Side-chain replacements in a nanobody designed against an HTH luxR-type domain

The target was an HTH luxR-type domain-containing protein from Actinomycetota.

Target sequence: MLERGVPHPTSSQRQQEIRKAFDALTPRQREICALISEGLINEEIANQLTVEPASVKRAVTRILATLGLRNRTQIAIGWFKAGM

Starting nanobody, numbered sequentially along the chain: QVQLQESGGGLVQPGGSLRLSCAASGLTDRIKAMGWFRQAPGKEREFVAMIIILFEITDYADSVKGRFTISRDNGKNTVYLQMDSLKPEDTAVYYCAAALRPSPGYGDEDAYDSWGQGTQVTVSS

The predicted pose of the binder on its target:
Amino acid sequence: MLERGVPHPTSSQRQQEIRKAFDALTPRQREICALISEGLINEEIANQLTVEPASVKRAVTRILATLGLRNRTQIAIGWFKAGM
Amino acid sequence: QVQLQESGGGLVQPGGSLRLSCAASGLTDRIKAMGWFRQAPGKEREFVAMIIILFEITDYADSVKGRFTISRDNGKNTVYLQMDSLKPEDTAVYYCAAALRPSPGYGDEDAYDSWGQGTQVTVSS
Repeated sequence: MLERGVPHPTSSQRQQEIRKAFDALTPRQREICALISEGLINEEIANQLTVEPASVKRAVTRILATLGLRNRTQIAIGWFKAGM
Repeated sequence: QVQLQESGGGLVQPGGSLRLSCAASGLTDRIKAMGWFRQAPGKEREFVAMIIILFEITDYADSVKGRFTISRDNGKNTVYLQMDSLKPEDTAVYYCAAALRPSPGYGDEDAYDSWGQGTQVTVSS
């Protein structure tokens, strides 16, 4: 149920646009975003995905460039704003 | 192609406030971020504030945090820089800039594709 007093249609539109930006990432890149948003560091992500930490570092760099974000904290903020 | 017009500069006493505006026109739906930079006499142009349009994520130079606020007009392609608690050190020409591509480095001048002509802010007793 939607709560009264919140400008939901505008919030819903922005949330959908942010989701589209994340949907343009590869499935692996989206997995990495989710794990970043859970607070995992690159080594933990690498272990969970069975890849090298350097591969995670390169993926984070590409994610930041694609989304136009400066650091991994902003990935987490964006992930939250997407309602994921 | 994007054109930017700054306004709101002027003379103000220390501790005072000014609100700068930057109106964008042209292909404004391509704008990914907008920023404010400033250049004081004899100094290099430096980052002040930016906003990432899609995410509404903001960032600021350490020297202005807590005193300056960047915001965006919901119905227009206009960003604002609210400048409070102004100090003589804030005296500079303030430039608006727009980035048309995603970049991880919006604190860097090189990320921005379009620039305004600047507006003078003078903080003096």

All structures described here, and every gain, loss or absence of change in binding, were estimated by computation rather than measured.

1. The first candidate carried E56K in CDR2 of the starting nanobody, which served as the baseline, and its predicted binding was far weaker. E56 had rested against the target's R14 and formed a salt bridge with it. With lysine, no reliable complex could be modelled. The charge reversal probably turned attraction into repulsion, at a spot where the nanobody's framework residue R72 already lay close to R14.

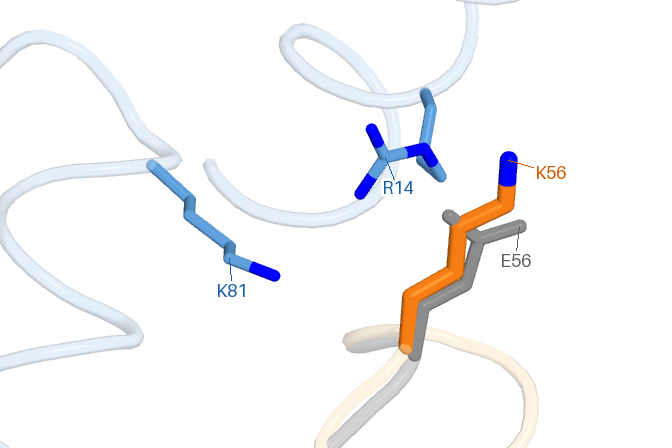
Close-up of E56K, with the old side chain in gray, the new one in orange and target residues R14 and K81 in blue. Throughout, dashed lines are the polar contacts of just the one model drawn; a bond that most other predictions lack is treated as absent in the text.

2. S103G, in CDR3, was predicted to diminish binding. The serine had grazed target residues A65, G68 and L69, whereas glycine kept only a light contact with G68. The backbone hydrogen bond between the nanobody's F55 and the target's K81 also disappeared. A more flexible CDR3 may have altered how the neighbouring CDR2 sat on the target.

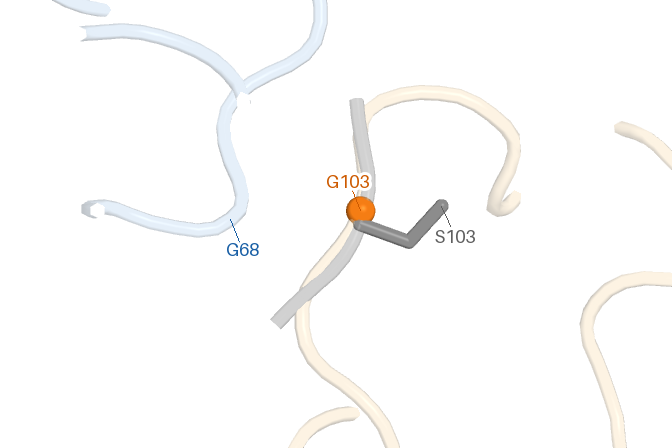
Close-up of S103G with target residue G68.

3. With L54E, in CDR2, predicted affinity fell steeply. L54 had lain against E17 and I18 on a target helix while making a backbone hydrogen bond to R14. The glutamate candidate had no dependable binding pose. Its carboxylate would presumably have suited neither the nonpolar I18 nor the similarly charged E17.

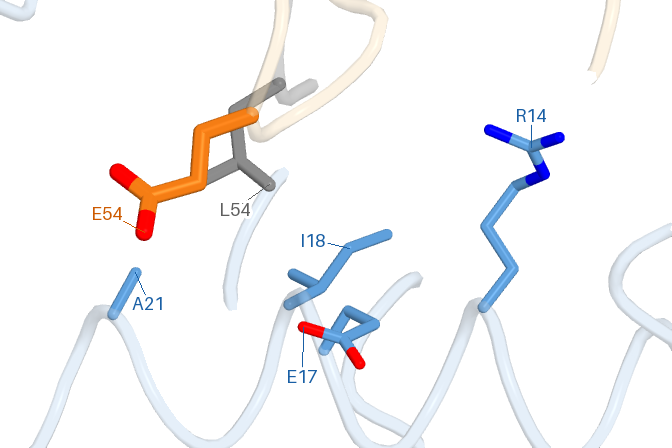
Close-up of L54E with target residues R14, E17, I18 and A21.

4. L54T, at the same position, was predicted to be very harmful. Where leucine had covered the target's E17 and I18, threonine left the placement of the nanobody uncertain. Threonine is uncharged, so repulsion could not be the whole explanation at this site. Its short, partly polar side chain probably could not reproduce the leucine's packing.

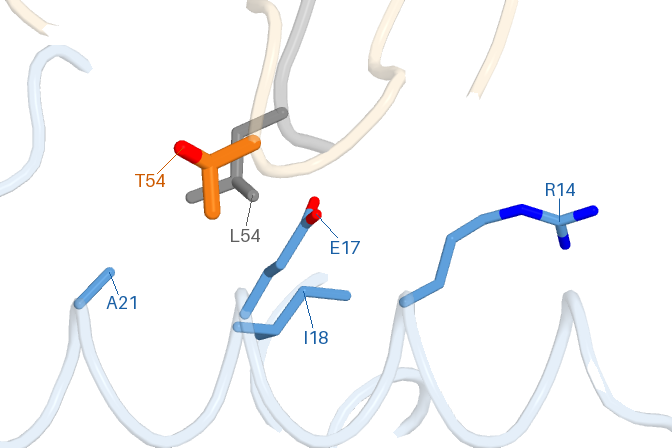
Close-up of L54T with target residues R14, E17, I18 and A21.

5. The next candidate, L54K, had much weaker predicted binding. Lysine could in principle have paired with the target's E17, but no credible bound arrangement emerged. It would also have brought a positive charge near the target's R14 and given up the branched hydrocarbon that had met I18. Neither sign of charge appeared to substitute for that nonpolar contact.

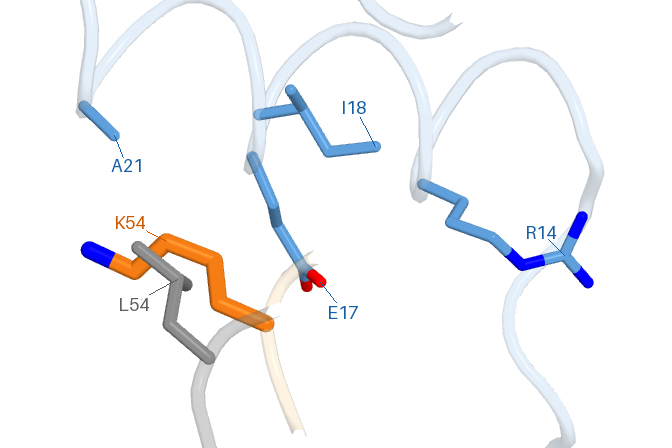
Close-up of L54K with target residues R14, E17, I18 and A21.

6. Predicted affinity dropped sharply with I52Y, in CDR2. The isoleucine had made only glancing contact with target residues G68, L69 and Q74, yet the tyrosine candidate could not be placed with any certainty. Light contact evidently need not imply spare room, and the aromatic ring may have been too large for the space between CDR2 and the target.

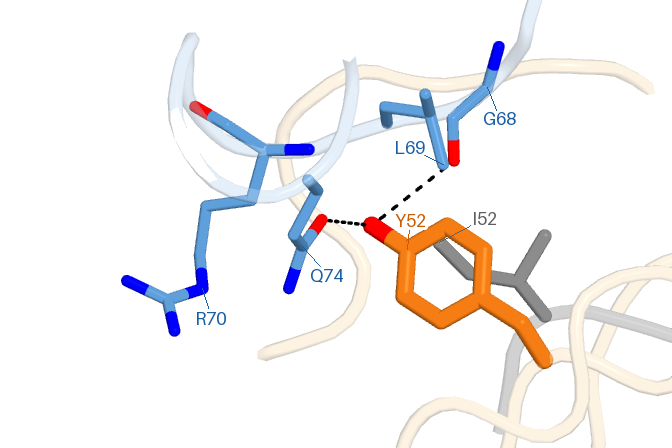
Close-up of I52Y with target residues G68, L69, R70 and Q74.

7. L54F was predicted to diminish binding greatly. Phenylalanine preserved the nonpolar character of the leucine that had met the target's E17 and I18, but it yielded no trustworthy complex. Hydrophobicity alone therefore seemed insufficient. A broad, rigid ring probably fitted this helix surface less well than a compact, branched side chain.

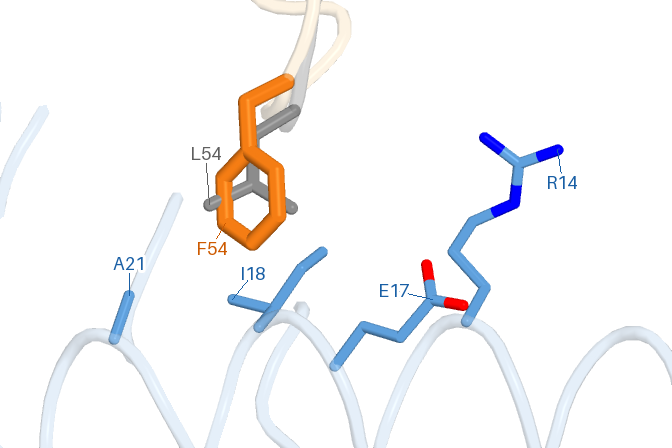
Close-up of L54F with target residues R14, E17, I18 and A21.

8. For L54D, predicted binding was far weaker. The aspartate only brushed the target's I18 and A21, losing both the leucine's packing and its backbone hydrogen bond to R14. The backbone hydrogen bonds from the nanobody's I53 to R14 and from its F55 to the target's K81 were also lost. Meanwhile, the nanobody's I52 settled against target residue L69, and F55 reached A21 and F22. CDR2 appeared to have shifted into a position whose new contacts did not compensate for the old.

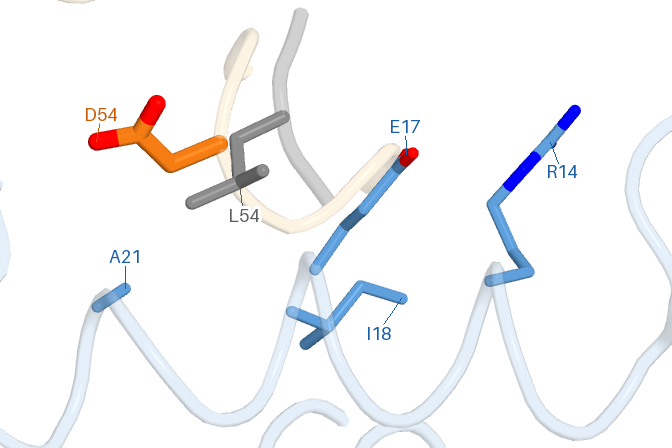
Close-up of L54D with target residues R14, E17, I18 and A21.

9. F55A, in CDR2, brought a large fall in predicted affinity. The phenylalanine ring had nestled among target residues I18, L69 and G78, which come from separate stretches of the chain, and F55 had also made the backbone hydrogen bond to K81. With alanine, the pose was unresolved. A methyl group could hardly fill the same space, suggesting that the ring was a hydrophobic anchor.

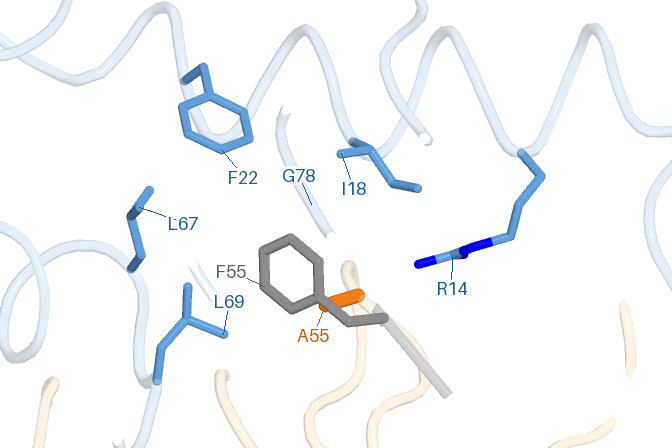
Close-up of F55A with target residues R14, I18, F22, L67, L69 and G78.

10. The conservative replacement I52L was predicted to be harmful. Leucine made the same light contacts as isoleucine with the target's G68, L69 and Q74. However, the nanobody's I53 and L54 lost their backbone hydrogen bonds to target R14, and F55 lost its bond to K81. In this baseline, moving the side-chain branch may have been enough to displace the adjoining part of CDR2.

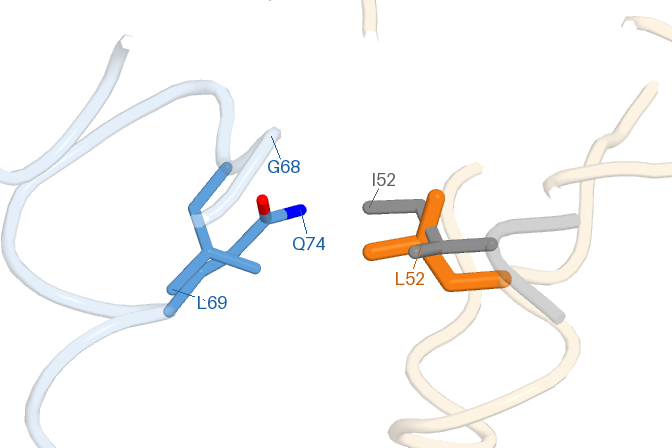
Close-up of I52L with target residues G68, L69 and Q74.

11. R101E, in CDR3, was predicted to boost binding, and this candidate became the baseline. Neither the arginine nor the glutamate maintained contact with the target, so the contacts did not explain the gain. An effect on loop conformation or on longer-range electrostatics was possible but not demonstrated.

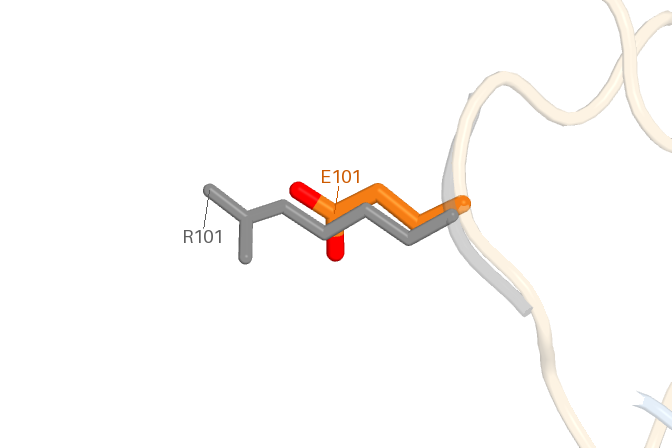
Close-up of R101E, with no target residue near enough to be drawn.

12. When I53D was introduced into CDR2, predicted binding became much weaker. Aspartate retained the backbone hydrogen bond that isoleucine had made with the target's R14, but it gained no salt bridge there, and the nanobody's F55 lost its hydrogen bond to target K81. The nonpolar side chain may have helped to shape CDR2 in a way that a small, charged one could not.

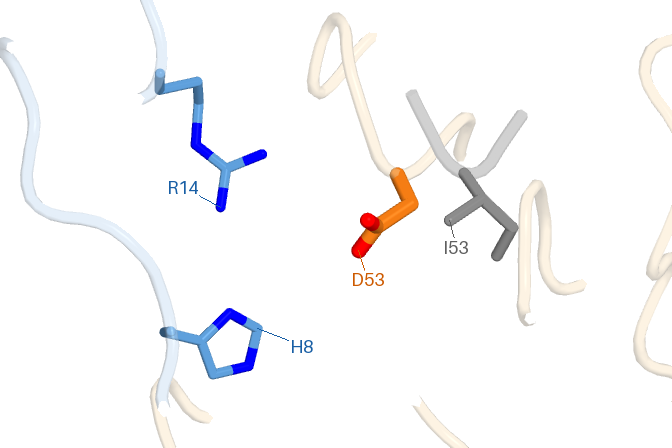
Close-up of I53D with target residues H8 and R14.

13. Predicted affinity rose with G105R, in CDR3, which was carried forward alongside R101E. Position 105 had no persistent contact with the target before or after, leaving the gain without a direct structural explanation. Replacing glycine may have restricted the loop's motion. Because this replacement added positive charge and R101E had removed it, a simple preference in net charge could not account for both results.

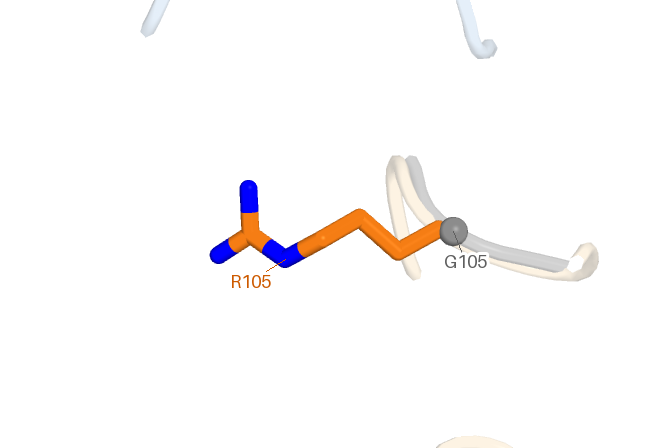
Close-up of G105R, with no target residue near enough to be drawn.

14. E56G was predicted to be strongly harmful. Glycine surrendered both the packing and the salt bridge with the target's R14, and the nanobody's R72 moved against that like-charged residue. The nanobody also lost the backbone hydrogen bonds from I53 and L54 to R14, and the contact between its P104 and target L64. Taken with E56K, this suggested that the glutamate held R14 in place for its neighbours, and that merely avoiding a positive charge was not enough.

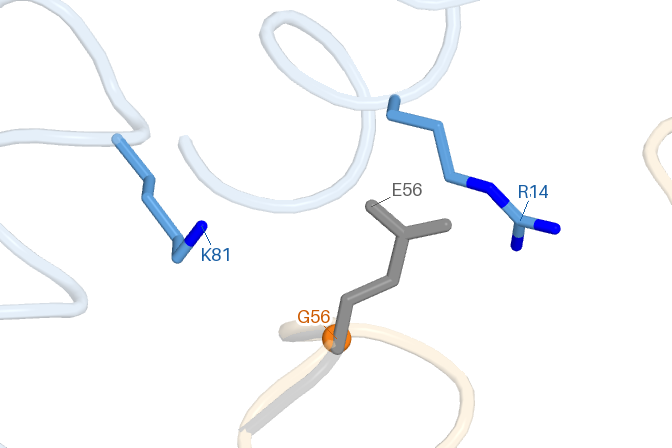
Close-up of E56G with target residues R14 and K81.

15. Predicted binding was stronger with G107L, in CDR3, and the replacement joined the baseline. Glycine had made no lasting contact, whereas leucine lay against R70 in a target loop. The nanobody's D59, already the salt-bridge partner of R70, gained a hydrogen bond to target Q74. The hydrocarbon portion of an arginine offers a useful packing surface, and covering it may have steadied the nearby polar interactions.

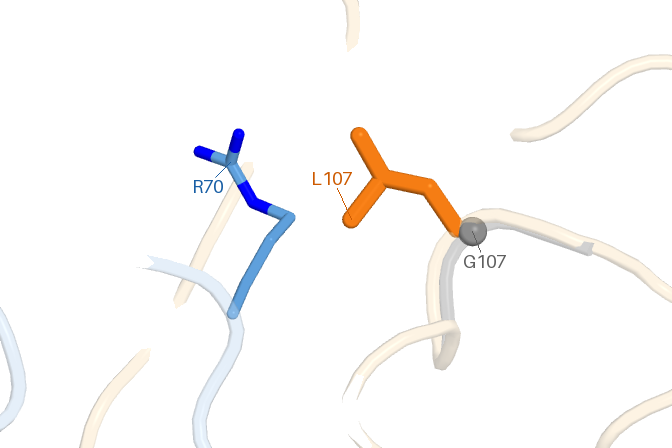
Close-up of G107L with target residue R70.

16. I53L was predicted to be harmless but brought no advantage, so the baseline kept isoleucine. The backbone hydrogen bond to the target's R14 persisted. Set against the aspartate result, this suggested that position 53 needed nonpolar bulk more than a particular branching pattern.

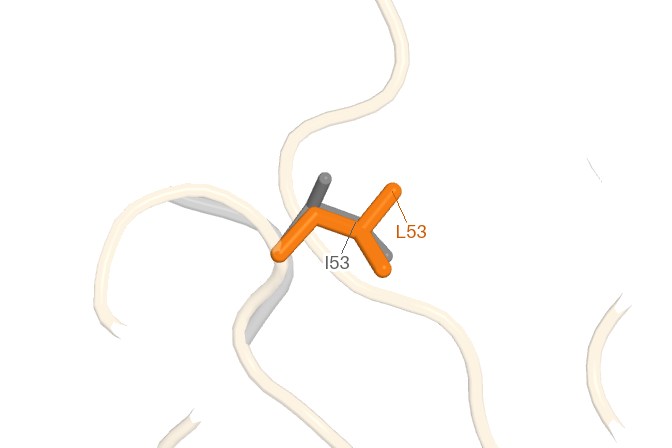
Close-up of I53L, with no target residue near enough to be drawn.

17. I52L, now made on the baseline carrying R101E+G105R+G107L, left predicted affinity essentially unchanged and was not retained. Leucine again grazed the target's G68, L69 and Q74, as isoleucine did, but this time no hydrogen bonds were lost. The altered CDR3 may have made the interface more tolerant than it was in the tenth candidate, although no single replacement could be credited with that difference.

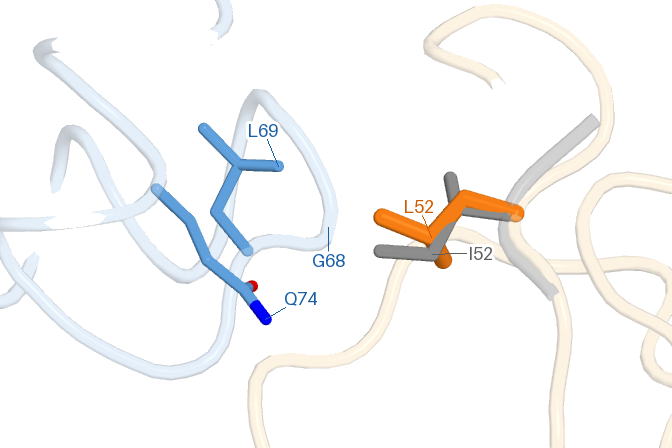
Close-up of I52L with target residues G68, L69 and Q74.

18. With L107M, predicted binding stayed about the same, and leucine remained in the baseline. Methionine rested on the target's R70 just as leucine had. The site appeared to accept either a branched or an unbranched nonpolar side chain of sufficient reach.

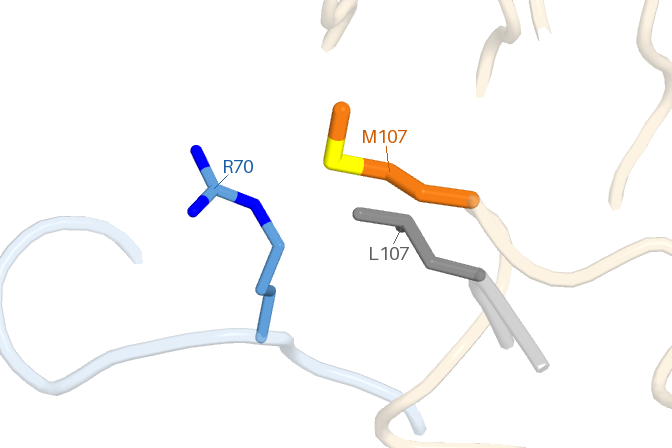
Close-up of L107M with target residue R70.

19. I52T was predicted to diminish binding severely. Threonine kept a faint contact with the target's G68 but no longer reached L69 or Q74. It branches at the same carbon as isoleucine, so its smaller size and polar hydroxyl were the likelier causes. Together with the tyrosine and leucine candidates, this pointed to a space suited to a medium-sized aliphatic residue.

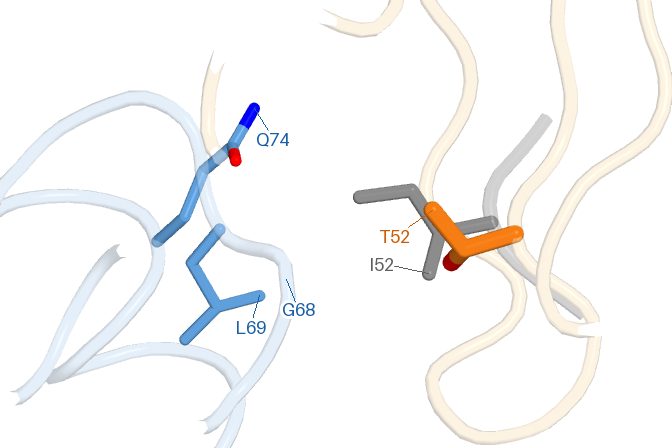
Close-up of I52T with target residues G68, L69 and Q74.

The best design overall was the fifteenth candidate, which carried R101E+G105R+G107L. Its predicted binding was far stronger than that of the starting nanobody, and its interface was modelled with confidence.

Final nanobody sequence: QVQLQESGGGLVQPGGSLRLSCAASGLTDRIKAMGWFRQAPGKEREFVAMIIILFEITDYADSVKGRFTISRDNGKNTVYLQMDSLKPEDTAVYYCAAALEPSPRYLDEDAYDSWGQGTQVTVSS

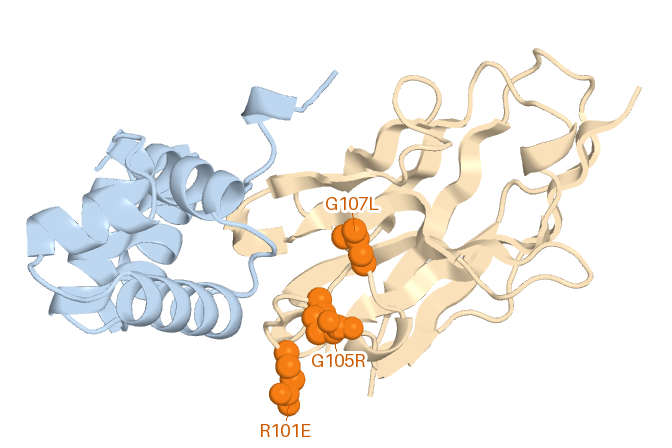
The whole final complex, with the target in pale blue, the nanobody in pale orange and the side chains that differ from the start as orange spheres.

The predictions favored an interface centred on the nanobody's CDR2. They called for a large hydrophobic side chain at position 55, where phenylalanine finally contacted target residues I18, F22, L67, L69 and G78, and for leucine at 54 against E17 and I18. An acidic residue at 56 paired with target R14, while backbone hydrogen bonds tied positions 53 and 54 to R14 and position 55 to K81. Positions 52 and 53 suited medium-sized aliphatic residues, with isoleucine the safer choice at 52. The nanobody's I57 lay on target Q74 and I77, and its D59 engaged R70 and Q74, although neither was varied.

All the predicted gains came from CDR3. Leucine or methionine was favored at 107 to cover target R70, and glutamate at 101 and arginine at 105 helped without steady contact. The nanobody's P104 and Y106, also untested, rested on the target's L64 and A65 and on its G68, respectively. The predictions argued against charged, polar or aromatic replacements at 54, tyrosine or threonine at 52, aspartate at 53 and glycine at 103, and against removing the ring at 55 or the negative charge at 56.